# Designing a nanobody against a Sphingomonas peptidase-domain protein

The target was a peptidase S24/S26A/S26B/S26C domain-containing protein from Sphingomonas.

Target sequence: MDDRQIIKAAWDAGRVTREQLAEALGVSVPSIGRLLREERQLKARERDAAFALIGVTKDIPEARRIPIIGLIAAGSWADAVQEPLGHTWTIKGGKNAFALRIDGDSMDRIALPGTSVVIDPDDRALLDGKQYAVMNELGEATFKTFRTDPARFEPASNNPRHKTITIGEDGFSIIGRAVEAVTDL

Starting nanobody, numbered sequentially along the chain: QVQLQESGGGLVQAGGSLRLSCAASGSISSFLSMGWYRQAPGKEREFVATIFSGGSTSYADSVKGRFTISRDNAKNTVYLQMNSLKPEDTAVYYCAVFSLGPGFPRKGKDYWGQGTQVTVSS

Folding the sequences together gives this model.
């Protein structure tokens, strides 16, 4: 299916207006009219803007083979990276993505032990309700949910031994944002 | 290295308004949040308001509806508009910036101003 036909289908369904498309693509409304009649070509930047607006994931990102890094009782990140536990495939997490396997029950509300979690190390924003791999002052990696008021990383575990990390009171390092959980069967 | 310069404190009568400013100098390309805390004599420092790098805001219950936090990204400046001030708002107000340092894993860093006095008289 032509990308223009996908956009036209969204317009026909009332999911988007010509004015909204014009604003998103940075073009005139008549230009959208020509686009919807297939009387002009759709540029790649215009396609990306239109698909984001109407919620279409037409681009199929290539799956990448990423290492699974074990942070069990590891003393350092460098050592863990040299001997991955294995590899998995993902379309998520950006170009520097990797997977973490965090042994124990630090994320038992979200995933079973043995789950590999795909991490985006380049995601710089902290958003309320999102999950992150974080390291405490002792170098112990855990999986936390970021919360506001006050800014903190809450445990993702039913085990009360896991502590909240409060920004401004406790030391921490961020490994990255958790974007996917993969369970081997 | 981030340095914080607070301004706008002072003496004001109950019901009045003040606007606090906090200018951050240096590079903040990786900031997580900027906000305000306060400490009254004999009390622990308490959260007042914060604005996160994604633009969302959060407020302590005691100031909701009266205080508004905002940010000027071009100037790396955060503001606290304080309306309908009460004597219990009397405190030293601290600006705080929380950010991520360079390297990997990225270490959390906090920066604090020296504080500005707000005094609300009856």

Every structure and binding effect described here was predicted by computation, and none was measured.

## Round 1: F52G

We began in the binder's CDR2, where F52G gave a far poorer predicted binder. The phenylalanine had rested against target F146, T148 and A151. Glycine has no side chain to cover that surface, which probably explains why the variant could not be placed reliably. The starting design remained the current lead.

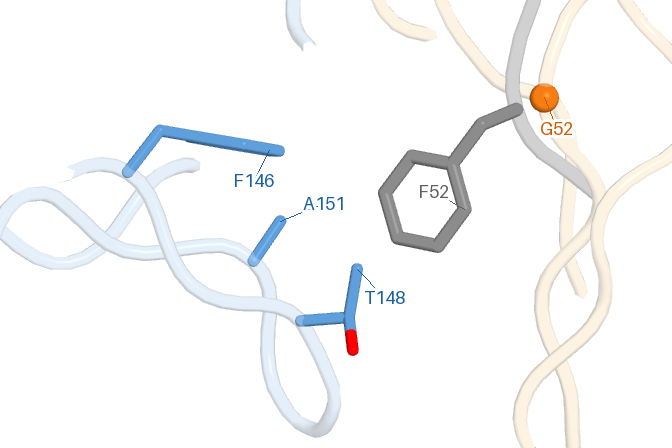
F52G laid onto the earlier pose beside target F146, T148 and A151, with the old side chain gray, the new one orange and target residues blue. In every panel, a dashed line is a polar contact in that particular model; some don't hold up in repeat predictions, and the text doesn't count them.

## Round 2: F52Y and D110G

Pairing F52Y with D110G in CDR3 produced a poorer predicted binder, with an uncertain pose. Tyrosine kept the ring but brought a hydroxyl toward a largely nonpolar patch, while glycine removed an aspartate that had only grazed target G168. Either could have been responsible, and neither was kept.

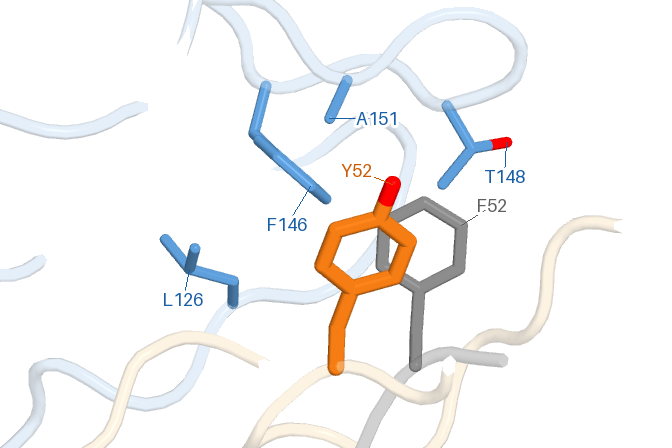
F52Y with target L126, F146, T148 and A151.

## Round 3: F52Y, F104M and G108F

F52Y, now joined by F104M and G108F in CDR3, again made a poorer predicted binder. Binder F104 had lain against target W77, P121 and I175, and G108 had made a backbone hydrogen bond with target F172. A flexible methionine or a new ring might have disturbed these contacts, but no dependable pose emerged to tell us. The current lead stood.

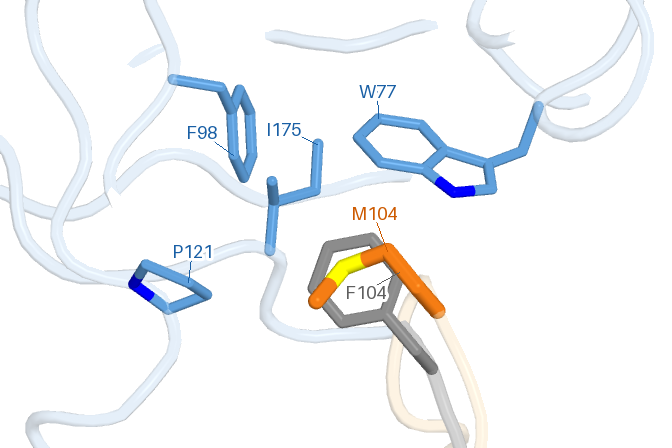
F104M with target W77, F98, P121 and I175.

## Round 4: S53N, F104L and G108A

S53N, F104L and G108A together yielded a far better predicted binder and became the current lead. In CDR2, binder S53 had made no consistent contact. The longer asparagine hydrogen-bonded to the backbone of target R124 and L126 and leaned on A125, a natural job for an amide beside a loop.

Binder L104 kept the phenylalanine's hydrophobic partners and added target F98. Binder A108 preserved the backbone bond with target F172 and set a methyl group against that residue. Nearby, binder L32 reached target F172, P105 reached W77, and F52 traded T148 for L126. Each substitution plausibly helped, but we could not divide the credit.

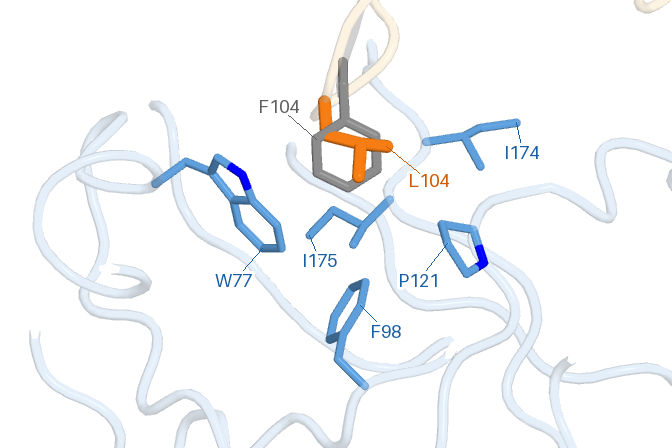
F104L with target W77, F98, P121, I174 and I175.

## Round 5: F52I and N53I

With F52I and N53I, we got a far poorer predicted binder, and both were dropped. Binder F52 had been touching target L126, F146, A151 and I167, a spread that isoleucine may have been too compact to cover. At binder position 53, isoleucine could not supply the amide's hydrogen bonds. The pose was unreliable, so these explanations remained inferences.

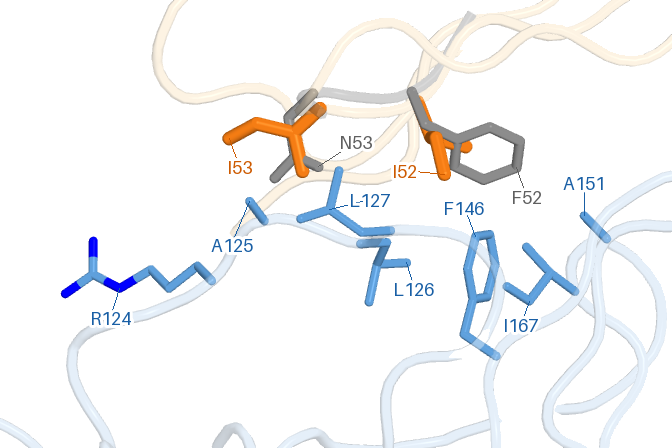
F52I and N53I laid onto the earlier pose, near target R124, A125, L126, F146, A151 and I167.

## Round 6: L32F and A108D

A far poorer predicted binder came from combining L32F in CDR1 with A108D. Binder L32 had nestled against target L126, F172 and I174, and A108 also met F172. A larger ring could have crowded this hydrophobic patch, and burying a charge beside it could have been costly. No trustworthy pose was found, and the current lead stayed.

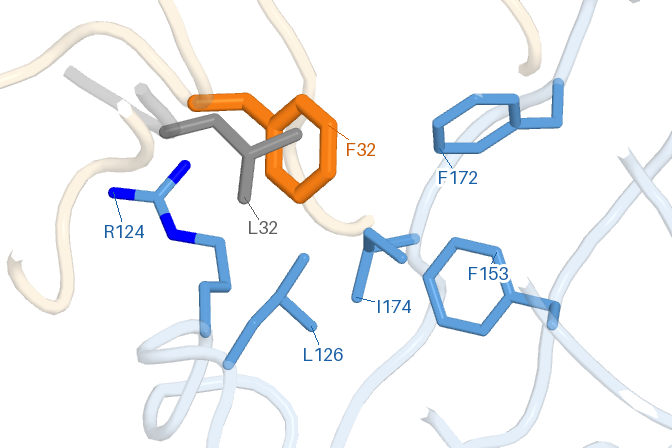
L32F with target R124, L126, F153, F172 and I174.

## Round 7: A108W

A108W alone made a far poorer predicted binder, with no settled pose, and was discarded. Remember that binder A108 sat close enough to target F172 for their backbones to hydrogen-bond. Tryptophan probably could not fit without pushing them apart.

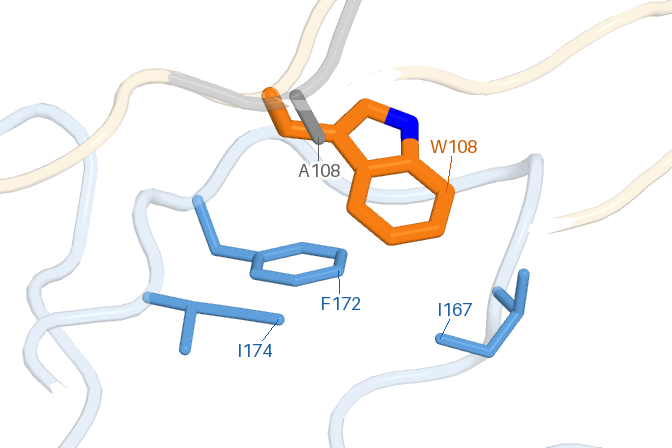
A108W with target I167, F172 and I174.

## Round 8: S56F and S58D

Back in CDR2, S56F with S58D was a far poorer predicted binder and was set aside. Binder S56 had only skimmed target L126, D128 and T148, whereas S58 had hydrogen-bonded to both the side chain and backbone of target D149. Aspartate would have put one negative charge beside another. With the pose in doubt, though, the bulky phenylalanine was also a suspect.

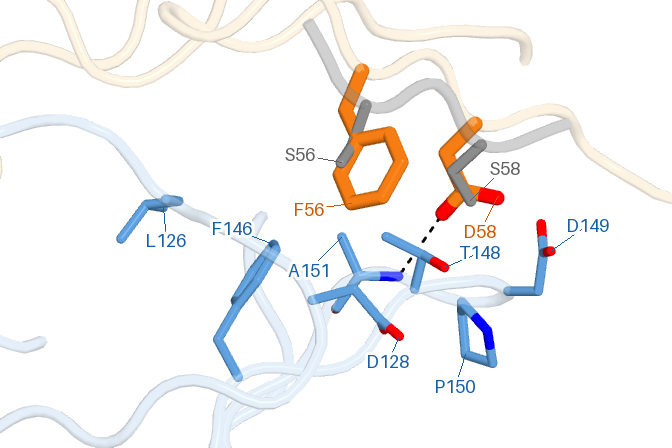
S58D and S56F with target L126, D128, F146, T148, D149, P150 and A151.

## Round 9: F98L

F98L, in the binder's CDR3, gave a better predicted binder and took over as the current lead. The phenylalanine had pressed against target G168, while the leucine merely brushed I167. Elsewhere, binder S56 gained a hydrogen bond to the backbone of target D128. The smaller side chain may have let the nanobody settle differently, but its own contacts did not explain the gain.

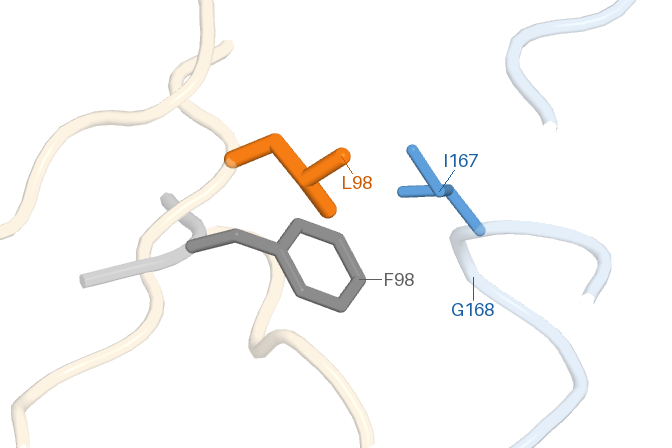
F98L with target I167 and G168.

## Round 10: S58R

S58R resulted in a far poorer predicted binder and was not kept. You might expect arginine to pair with target D149, yet serine's hydrogen bond to that residue gave way to a complex that could not be modelled with confidence. The site seemed to need a short hydrogen-bonding group more than an opposite charge.

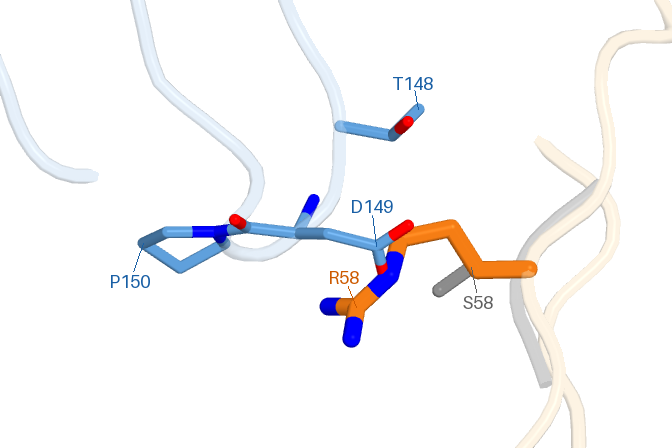
S58R laid onto the earlier pose beside target T148, D149 and P150.

## Round 11: S58R and G101P

Combining S58R with G101P in CDR3 also left a far poorer predicted binder, without a credible pose. Binder G101 had made only glancing contact with target R124. Proline would have stiffened the loop, but arginine alone had already caused a large drop, so we learned little about the proline. The current lead was unchanged.

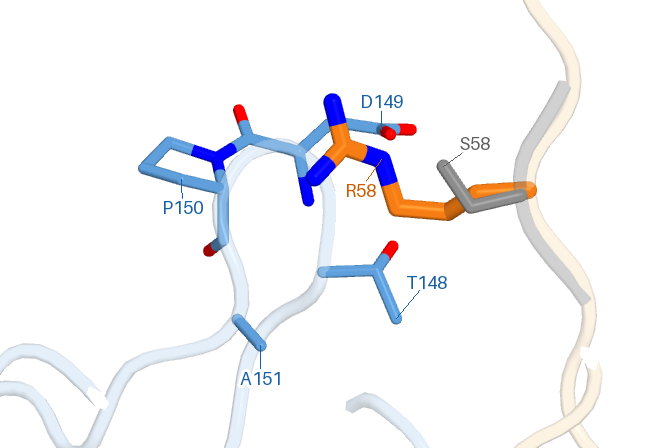
S58R laid onto the earlier pose beside target T148, D149, P150 and A151.

## Round 12: G54W, P105A and K107N

G54W in CDR2, with P105A and K107N in CDR3, proved a far poorer predicted binder. Binder G54 had shared a backbone hydrogen bond with target L126, probably leaving little room for tryptophan. Binder P105 had lain against target M135, N136, E137, F172 and S173, and alanine offered less surface and rigidity. Binder K107 had just skirted target E169, D170 and G171. The pose was uncertain, the cause could not be isolated, and none was retained.

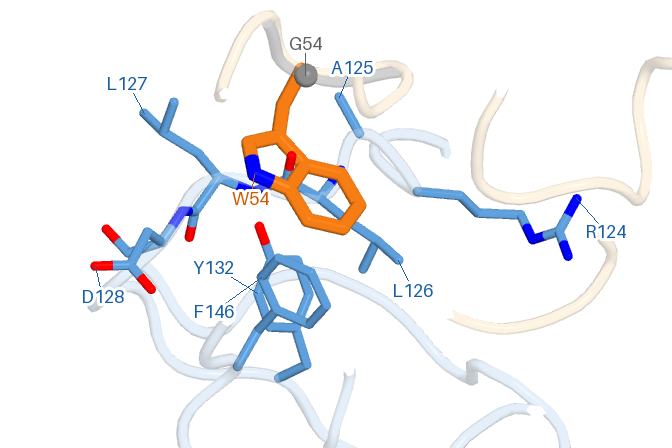
G54W laid onto the earlier pose near target R124, A125, L126, L127, D128, Y132 and F146.

## Round 13: T57I and D110S

T57I in CDR2 and D110S in CDR3 made a better predicted binder, which became the current lead. Binder position 57 went from grazing target T148 to grazing T148 and D149, and position 110 had no stable contact before or after.

The gains appeared elsewhere. The backbone of binder L104 hydrogen-bonded to target W77, binder P105 met I175, and binder R106 formed a salt bridge with D122. That suggested an indirect effect on how the loops sat, attributable to neither substitution alone.

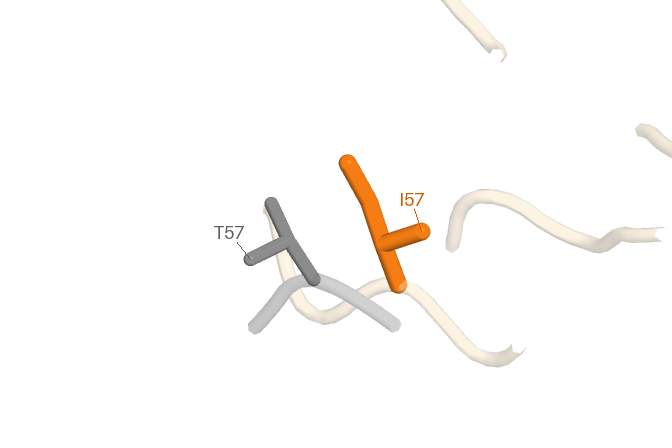
T57I, with no target residue close enough to be drawn.

## Round 14: N53W, L104Y and A108L

N53W, L104Y and A108L delivered a far poorer predicted binder, leaving the current lead in place. Tryptophan removed the amide that had bonded to the backbone of target R124 and L126. Tyrosine brought a hydroxyl toward target W77, F98, P121 and I175, and leucine added bulk beside F172. Crowding was plausible, though there was no reliable pose to confirm it.

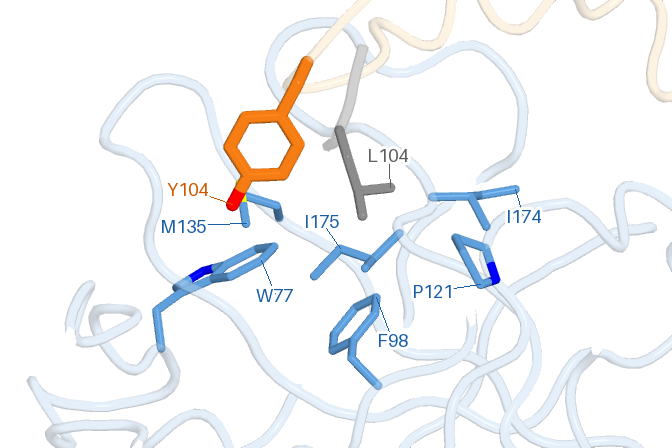
L104Y with target W77, F98, P121, M135, I174 and I175.

## Round 15: F52N and L104W

F52N plus L104W was a far poorer predicted binder, and neither was carried forward. Here the pose shifted. Binder N52 only brushed target T148 and A151, giving up the phenylalanine's broad hydrophobic contact. Binder W104 kept target F98, P121 and I175 and hydrogen-bonded to the I175 backbone, but lost W77.

Binder L32 also left target F172 and I174, and N53 lost its bond to R124. New contacts, from binder F47 to target P150, L98 to I167 and K109 to D170, apparently did not compensate.

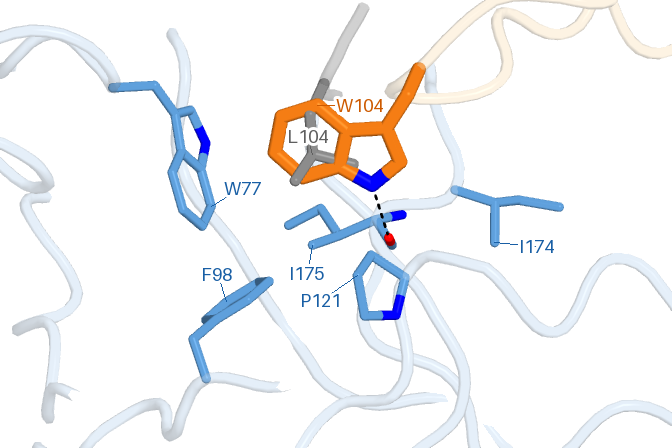
L104W with target W77, F98, P121, I174 and I175.

## The final design and what this target wants

The best design came from round 13 and carried S53N, T57I, F98L, F104L, G108A and D110S. It was a far better predicted binder than the start, with a confidently modelled interface.

Final sequence: QVQLQESGGGLVQAGGSLRLSCAASGSISSFLSMGWYRQAPGKEREFVATIFNGGSISYADSVKGRFTISRDNAKNTVYLQMNSLKPEDTAVYYCAVLSLGPGLPRKAKSYWGQGTQVTVSS

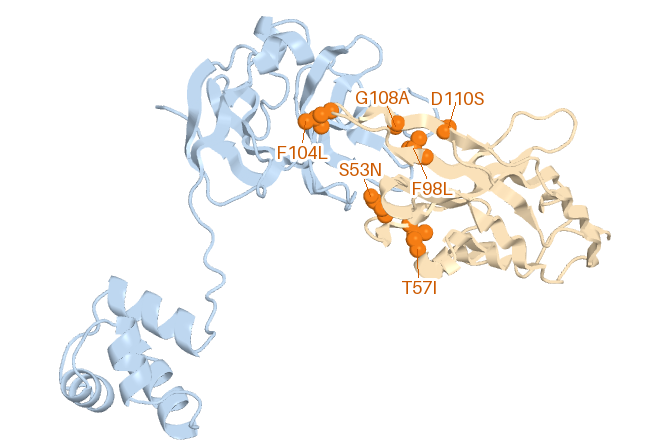
The final complex, with the target pale blue, the binder pale orange and side chains that differ from the start as orange spheres.

The predictions favored hydrophobic side chains of the right size. Binder F52 covered target L126, F146, A151 and I167, while binder L32, L98 and L100 together covered L126, F172 and I174. At the CDR3 tip, binder L104 and P105 shared target W77 and I175. Position 108 favored a small residue, with alanine preserving the backbone bond to target F172.

Around these, the predictions favored well-placed polar groups. Binder N53 held the backbone of target R124 and L126. Binder S58, the Y59 backbone and framework K64 converged on target D149, and binder R106 paired with target D122 while bonding backbone to backbone with I174.

The clearest things to avoid, on these predictions, were stripping the side chain from binder position 52, putting arginine at 58 and placing tryptophan at 108. Other replacements at 52, aspartate at 58, and larger residues at 32, 53, 54, 104 and 108 appeared only in poorer combinations, so they warranted caution without being individually ruled out.